# Side-chain swaps in a nanobody designed against an EFTu-like domain protein

The target is a translation elongation factor EFTu-like domain-containing protein.

Target sequence: MAEEKKDLGREVGRITHYFDKIGVAVIELSGELKVGDTIVVTSHEKEFEQKVDSIQVEHQQVQQARPGDAVGLKVSQPVKEGDMAYLKQV

Starting nanobody (both chains are numbered sequentially): EVQLLESGGGEVQPGGSLRLSCAASGFTISDYFTHWYRQAPGKQREWVSTIADDGFIMYAESVKGRFTISRDNAKNTLYLQMSSLRAEDTAVYYCARTDDFLADPDVWGQGTLVTVKP

The predicted pose of the binder on its target:
Amino acid sequence: MAEEKKDLGREVGRITHYFDKIGVAVIELSGELKVGDTIVVTSHEKEFEQKVDSIQVEHQQVQQARPGDAVGLKVSQPVKEGDMAYLKQV
Amino acid sequence: EVQLLESGGGEVQPGGSLRLSCAASGFTISDYFTHWYRQAPGKQREWVSTIADDGFIMYAESVKGRFTISRDNAKNTLYLQMSSLRAEDTAVYYCARTDDFLADPDVWGQGTLVTVKP
């Protein structure tokens, strides 16, 4: 019997750094990300979901970022290098 | 007075190297995010590299592997080591300060010109 697999969505990136004083994660994207998307951030120990309210690429605010970009965004819970982000799709 | 002062610009052949310096006064550079920007003729100013207060380093894709940002906290000075220079690297280079990752710069230097001859 196959168990129902949790749907995390499409992988969009990996956390490469976290500025804990300001709650900002740096994410190296492997998929497209837009303001208004919902992401799931997961590691061995935790998982949480959040809306993307703003994205910075190369220190400019953007509405959309592409695979290969390093993006900065605020996260609602602490993260660490190596955590993964997934795009939750409709 | 909070100031940033760039130096080290000049002319160089393609494939050459230059080191830029940015002397800070009136604040401690390791308490802030410090950056290099550049502005080529007829273009908007663009971000080049950052070293964060915690030492995390980022580069624009166009300079990765060719430029190295560093700082010397004892001298309160930011550096940009540029190598494998190309014509498209010709620009006025500025150093800048922000107090966090998402903020706009609140202090700019006057700029130093780098010219890569064809």
């Amino acid at each position: 019997m196959a168990e129902e697999k949790k749907d995390l969505g499409r992988e969009v990136g990996r956390i490469t750094h976290y500025f804990d004083k300001i709650g900002v994660a740096v994410i190296e994207l492997s998929g497209e990300l837009k303001v208004g998307d919902t992401i799931v951030v997961t590691s061995h120990e935790k998982e949480f979901e959040q809306k993307v309210d703003s994205i910075q690429v190369e220190h400019q605010q953007v509405q959309q970022a592409r695979p290969g970009d390093a993006v900065g965004l605020k996260v609602s819970q602490p993260v660490k290098e190596g955590d993964m982000a997934y795009l939750k799709q409709v | 007075e909070v100031q940033l002062l760039e130096s080290g610009g000049g002319e160089v052949q393609p494939g050459g190297s230059l080191r830029l310096s940015c002397a800070a006064s009136g604040f401690t550079i390791s308490d802030y995010f410090t950056h290099w920007y550049r502005q080529a003729p007829g273009k908007q100013r663009e971000w080049v590299s950052t070293i964060a207060d915690d030492g995390f380093i980022m580069y624009a894709e166009s300079v990765k592997g060719r430029f190295t940002i560093s700082r010397d906290n004892a001298k309160n000075t930011l550096y940009l080591q540029m190598s494998s220079l190309r014509a498209e690297d010709t620009a006025v280079y500025y150093c800048a300060r922000t107090d966090d990752f998402l903020a706009d710069p609140d202090v700019w230097g006057q700029g130093t010109l780098v010219t890569v001859k064809p």

All structures and changes in binding described here are computational predictions, not measurements.

1. Swapping the binder's Phe33 to Met in CDR1 and Met58 to Val in CDR2 is predicted to impair binding severely. In the starting design, which remains the parent sequence, Phe33 lies against target Phe19 and Met58 against target Val26. The variant cannot be placed reliably on the target. Losing an aromatic ring or shortening the side chain at 58 could each loosen the nonpolar fit.

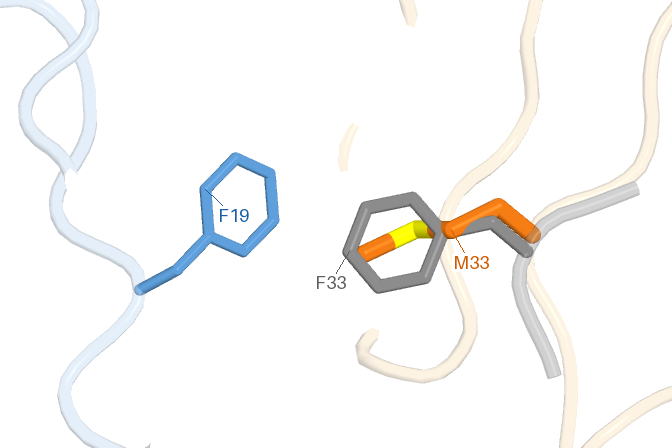
Phe33 to Met near target Phe19, with the old side chain gray, the new one orange and the target blue. Only one of the repeated predictions is pictured each time, with dashes for its possible hydrogen bonds; the description keeps to bonds found in a majority of the models.

2. With Ile29 to Leu in CDR1 and Phe101 to Asn in CDR3, the variant is expected to be a much weaker binder. Ile29 has no consistent contact, whereas Phe101 touches target Phe19, Val24, Val26, His59 and Gly72. No dependable complex emerges, plausibly because a small amide covers this largely nonpolar patch poorly.

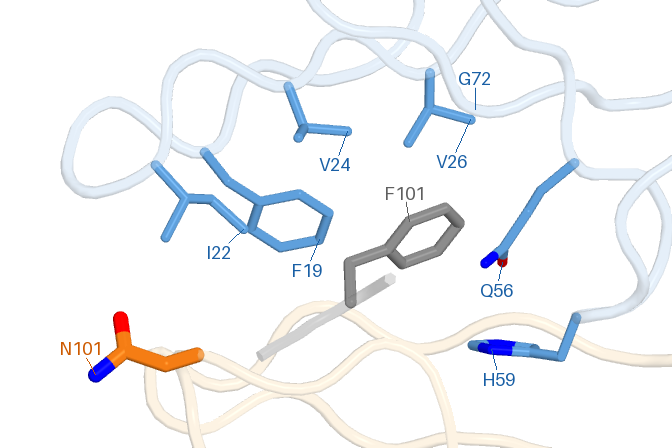
Phe101 to Asn, overlaid on the parent's pose, near target Phe19, Val24, Val26 and His59.

3. Thr28 to Leu in CDR1, together with Phe101 to Leu, is predicted to improve binding, and both swaps enter the parent sequence. Neither residue at 28 contacts the target steadily. Leu101 touches fewer residues than Phe did, but retains target Phe19, Val24 and the backbone hydrogen bond to His59, while binder Leu102 gains target Gly72 and Leu73. A smaller hydrophobe may let the loop settle better, though neither swap is tested alone.

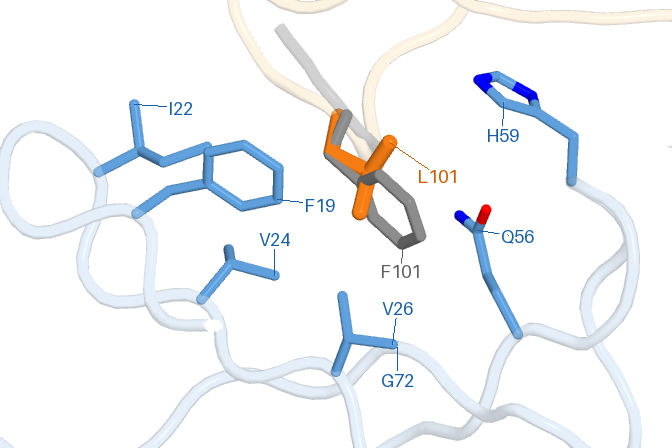
Phe101 to Leu beside target Phe19, Val24, His59 and Gly72.

4. When Phe33 to Arg is paired with Phe56 to Asp in CDR2, the modelled interface deteriorates sharply. In the parent, Phe33 meets target Phe19 and Ile22, and Phe56 meets target His17 and Phe19. The variant finds no convincing placement. Both rings have become charged groups, which are generally costly to bury against nonpolar surfaces.

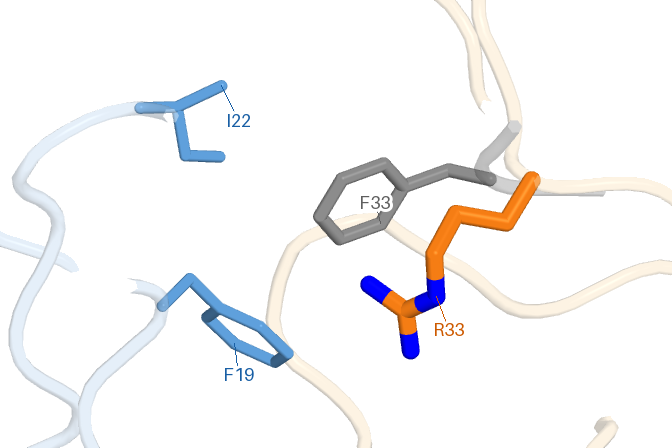
Phe33 to Arg beside target Phe19 and Ile22.

5. Phe56 to Ser alone is computed to be strongly unfavorable. Serine is probably too small and polar to replace a ring spanning target His17 and Phe19, and the binder's position becomes uncertain. This single swap shows that position 56 matters in its own right.

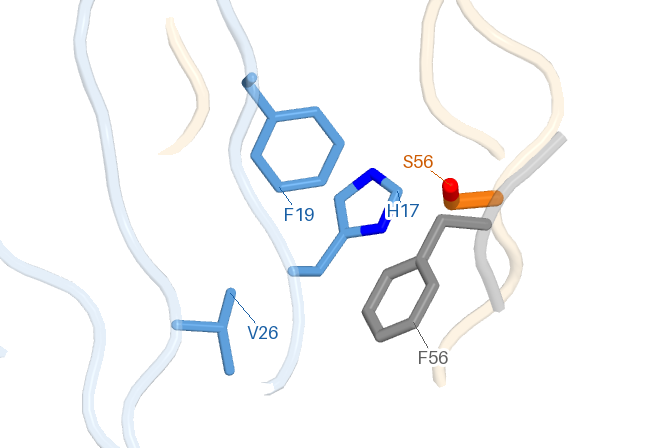
Phe56 to Ser near target His17, Phe19 and Val26.

6. Combining Phe33 to Glu with Leu102 to Gln in CDR3 is predicted to impair binding greatly. Leu102 rests against target Val24, Gln56, Gly72 and Leu73, with a backbone hydrogen bond to Gln56. The variant has no reliable bound arrangement. Two hydrophobic contact residues turn polar at once, so either could be responsible.

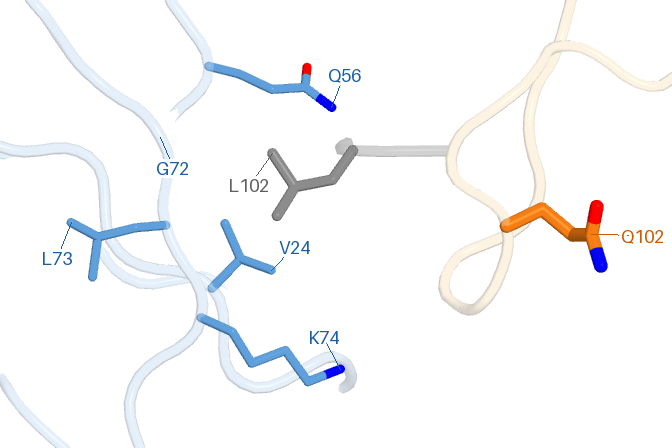
Leu102 to Gln, overlaid on the parent's pose, near target Val24, Gln56, Gly72 and Leu73.

7. The variant carrying Leu101 to Asp and Leu102 to Gly is expected to be a far weaker binder. The two leucines share target Val24 and together stretch from Phe19 to Leu73. Aspartate brings charge to this surface, while glycine removes a side chain and adds flexibility, which may explain why no clear binding mode appears.

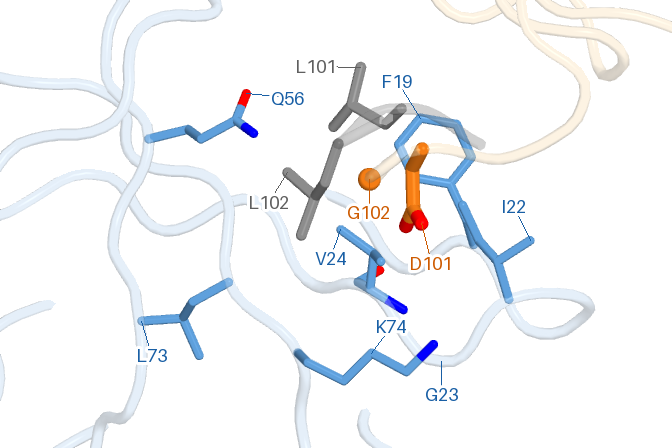
Leu101 to Asp and Leu102 to Gly, overlaid on the parent's pose, near target Phe19, Val24 and Gln56.

8. Phe33 to Tyr is computed to be highly unfavorable. The swap adds only a hydroxyl to the ring touching target Phe19 and Ile22, yet the complex can no longer be modelled with confidence. The site may lack room or a hydrogen-bond partner for that group, so being aromatic is apparently not enough.

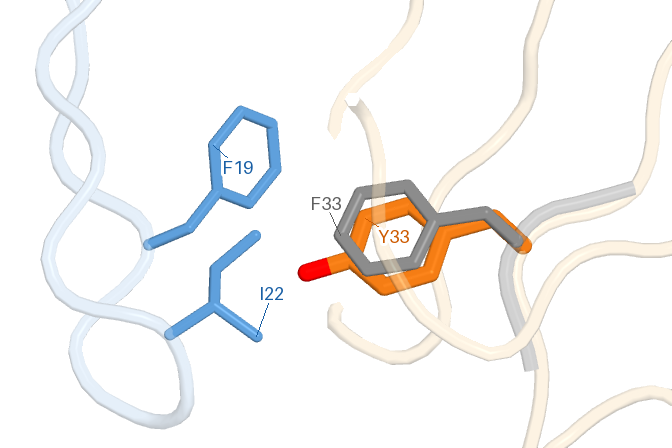
Phe33 to Tyr beside target Phe19 and Ile22.

9. Phe56 to Tyr with Ala103 to Leu in CDR3 leaves predicted binding about the same, and neither swap is kept. Tyr56 covers target His17 and Phe19 as Phe did, and position 103 makes no lasting contact before or after. Position 56 thus seems to accept the hydroxyl that position 33 does not.

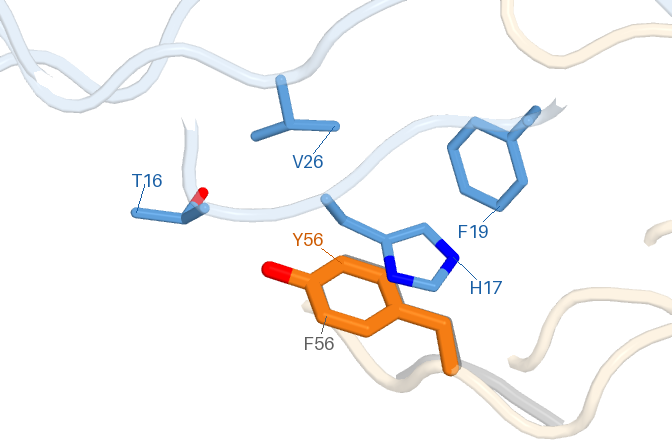
Phe56 to Tyr near target Thr16, His17, Phe19 and Val26.

10. With Leu101 to Ala and Leu102 to Asn, the modelled interface deteriorates badly. The binder sits differently, and Ala101 retains only target Phe19. Asn102 leaves the patch around target Val24 to lie against Asp20 and hydrogen-bond to the backbone of Tyr18 and Asp20. These new polar contacts apparently cannot repay the lost hydrophobic packing.

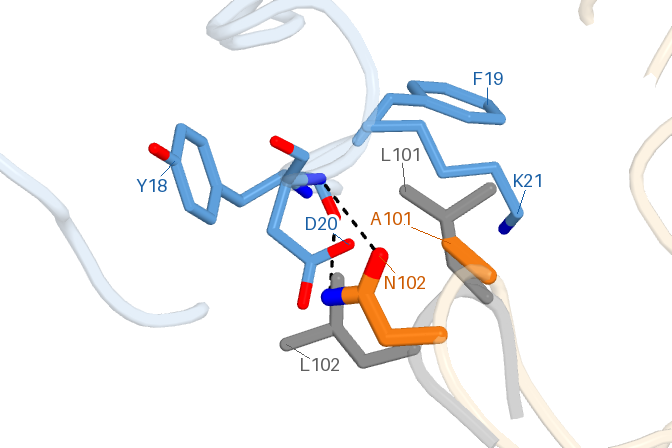
Leu101 to Ala and Leu102 to Asn near target Tyr18, Phe19 and Asp20, with the parent overlaid on the variant's pose.

11. Phe33 to Met plus Asp100 to Trp in CDR3 is predicted to impair binding heavily. Both original residues touch target Ile22, and the variant yields no trustworthy structure. Tryptophan may crowd the loop, but removing the ring beside target Phe19 could suffice, since every variant altering Phe33 has fared poorly.

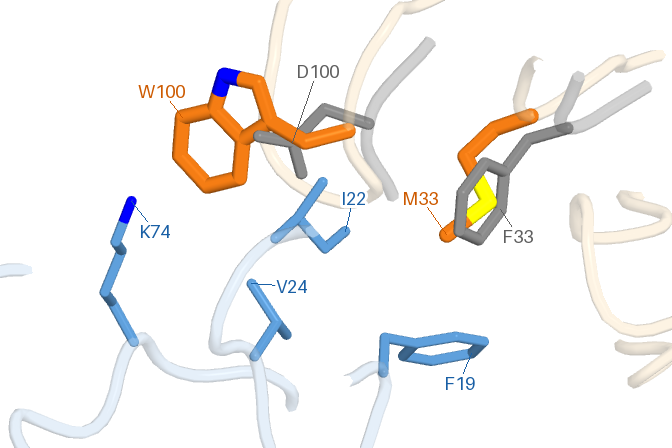
Phe33 to Met and Asp100 to Trp near target Phe19, Ile22, Val24 and Lys74.

12. Leu102 to Asn on its own is expected to give a much weaker binder. The contacts with target Val24, Gln56, Gly72 and Leu73 give way to an ill-defined complex. Asparagine is branched like leucine and only somewhat smaller, which suggests that this position needs nonpolar character.

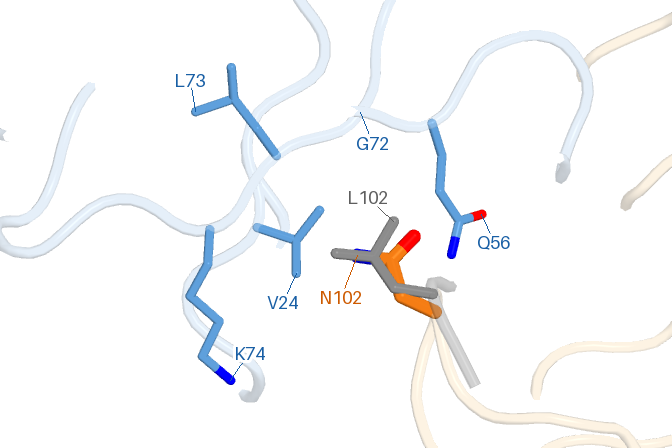
Leu102 to Asn, overlaid on the parent's pose, near target Val24, Gln56, Gly72 and Leu73.

13. Asp54 to Gly in CDR2 is computed to be very unfavorable. Asp54 hydrogen-bonds to target His17 and leans on Phe19, and without it the binder has no settled position. The likely cost is the loss of these contacts, perhaps compounded by a floppier loop.

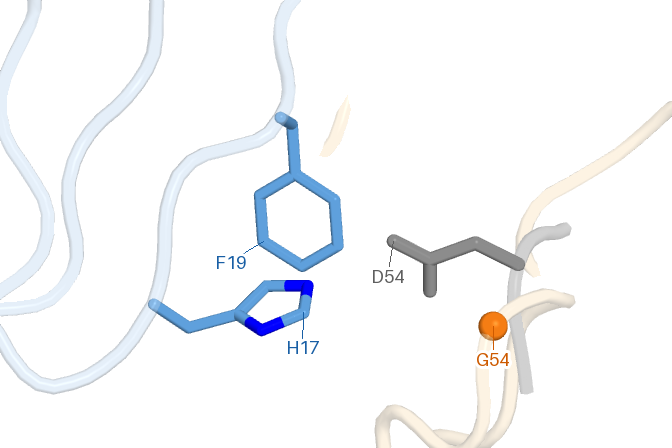
Asp54 to Gly, overlaid on the parent's pose, beside target His17 and Phe19.

14. After Asp99 to Leu and Leu102 to Ser, both in CDR3, the modelled interface deteriorates greatly. Position 99 loses a glancing contact with target Ile22, and Ser102 only grazes target Gln56. Binder Phe33 also parts from target Ile22, and Leu101 from target Val24. A new salt bridge between binder Asp53 and target Lys21 seems unable to offset so much lost packing.

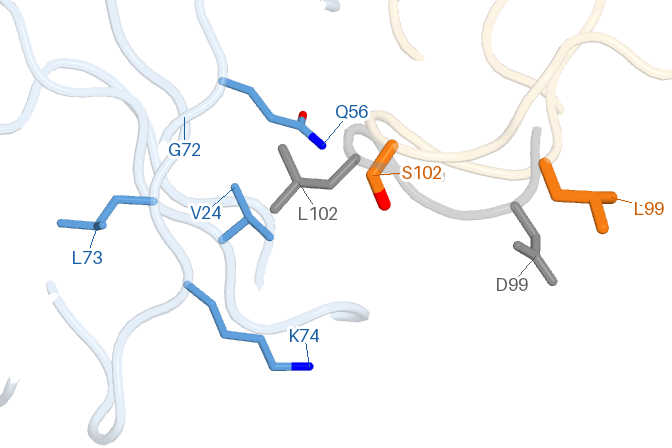
Asp99 to Leu and Leu102 to Ser, shown with target Val24, Gln56, Gly72 and Leu73.

15. Asp54 to Tyr alongside Phe56 to Tyr is predicted to impair binding severely. Both positions contact target His17 and Phe19 in the parent, but the variant's contacts are uncertain. Because Tyr56 is tolerated in variant 9, suspicion falls on replacing the compact hydrogen-bond acceptor at 54 with a bulky ring.

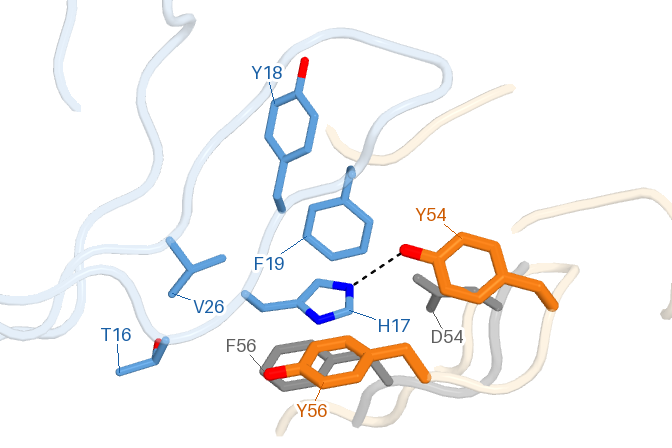
Asp54 to Tyr and Phe56 to Tyr near target His17, Tyr18 and Phe19.

16. Phe56 to Leu and Asp100 to Trp are together computed to be strongly unfavorable. No credible complex replaces the one in which Phe56 touches target His17 and Phe19 and Asp100 touches target Ile22. Leucine may be a poor substitute for a flat ring, or tryptophan may be too large, and the pairing leaves this open.

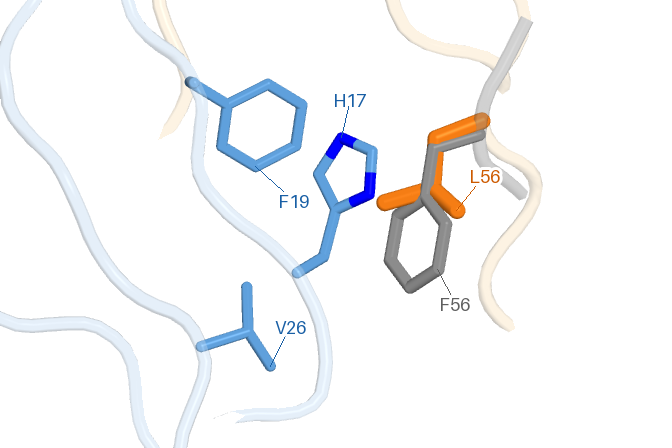
Phe56 to Leu near target His17, Phe19 and Val26.

17. A variant with Asp54 to Ala and Leu102 to His is expected to be a far weaker binder. Alanine's side chain cannot hydrogen-bond to target His17, and histidine would bring a polar ring to the patch around target Val24. The binding mode is unresolved, consistent with each position's sensitivity to single swaps.

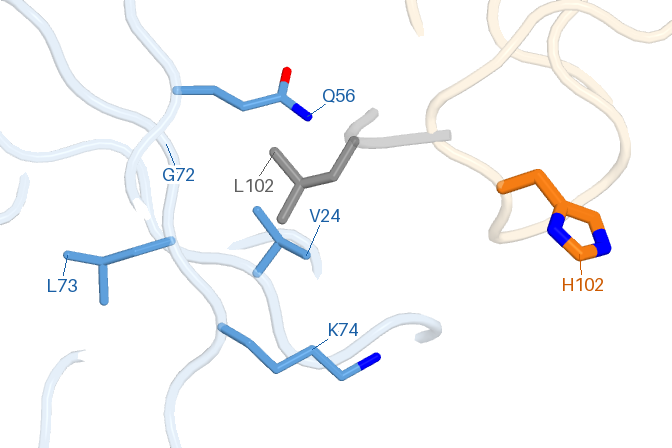
Leu102 to His, overlaid on the parent's pose, near target Val24, Gln56, Gly72 and Leu73.

18. With His35 to Leu in CDR1 and Phe56 to Tyr, the modelled interface improves, and both swaps join the parent sequence. His35 only brushes target His59, whereas Leu35 sits against it, and Tyr56 keeps target His17 and Phe19. Binder Asp53 gains a salt bridge to target Lys21, although Asp100, Leu101 and Leu102 lose target Ile22, Val24 and Gly72, respectively. The neutral result of variant 9 hints that Leu35 contributes, but no variant isolates it.

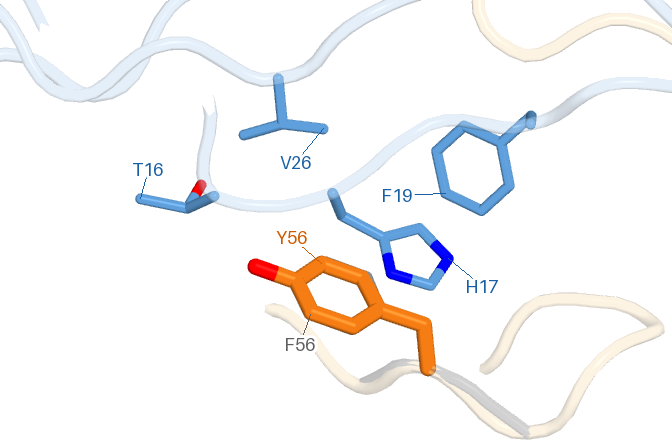
Phe56 to Tyr beside target Thr16, His17, Phe19 and Val26.

19. Asp53 to Tyr in CDR2 is predicted to improve binding and is carried forward. The salt bridge to target Lys21 disappears. In its place, Tyr53 lies against target Phe19 and Lys21 and hydrogen-bonds to the backbone of Asp20 and Lys21. Ring packing combined with hydrogen bonds plausibly outweighs a charge pair that must compete with water.

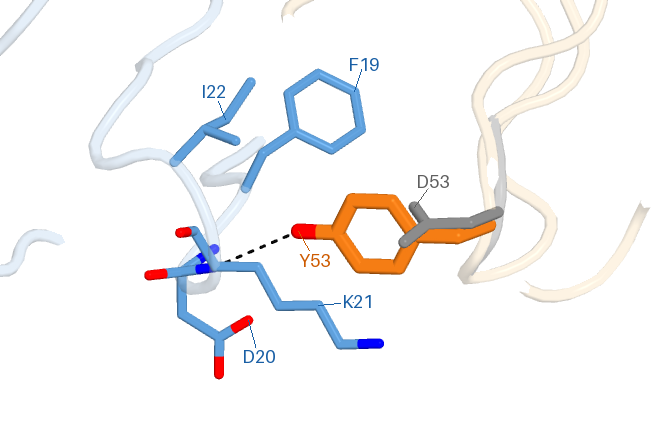
Asp53 to Tyr near target Phe19, Asp20, Lys21 and Ile22.

Variant 19 is the best design overall and is expected to be a much stronger binder than the starting nanobody. It carries Thr28 to Leu, His35 to Leu, Asp53 to Tyr, Phe56 to Tyr and Phe101 to Leu.

Final sequence: EVQLLESGGGEVQPGGSLRLSCAASGFLISDYFTLWYRQAPGKQREWVSTIAYDGYIMYAESVKGRFTISRDNAKNTLYLQMSSLRAEDTAVYYCARTDDLLADPDVWGQGTLVTVKP

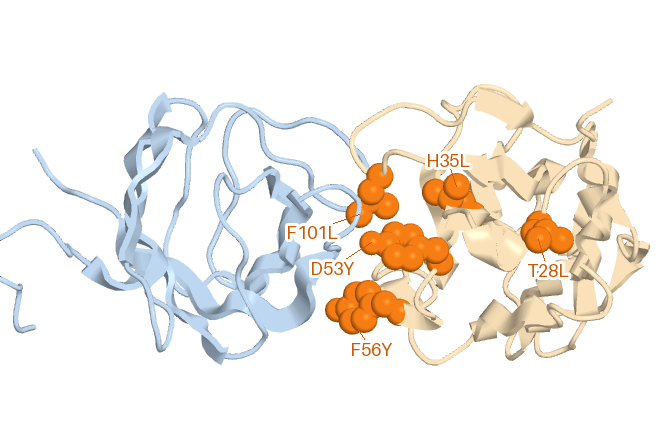
The final complex, with the target pale blue, the binder pale orange and side chains that differ from the start as orange spheres.

The predictions favor a binder that surrounds target Phe19, here with Phe33, Ala52, Tyr53, Asp54, Tyr56 and Leu101. They prefer Phe at 33, Phe or Tyr at 56, Asp at 54 to hydrogen-bond with target His17, and Tyr at 53 to reach the backbone of target Asp20 and Lys21. In CDR3 they favor hydrophobic side chains, with Leu101 against target Phe19 and His59, and Leu102 against target Val24 and Gln56. The unvaried framework residues Trp47 and Glu61 complete the interface at the target's Glu58 and His59 loop.

The models argue against small or charged residues at 56, small or polar ones at 101 and 102, and replacing Asp54 or Phe33, even with tyrosine. Against this target, they favor new polar contacts when the hydrophobic packing around Phe19 and Val24 is largely preserved.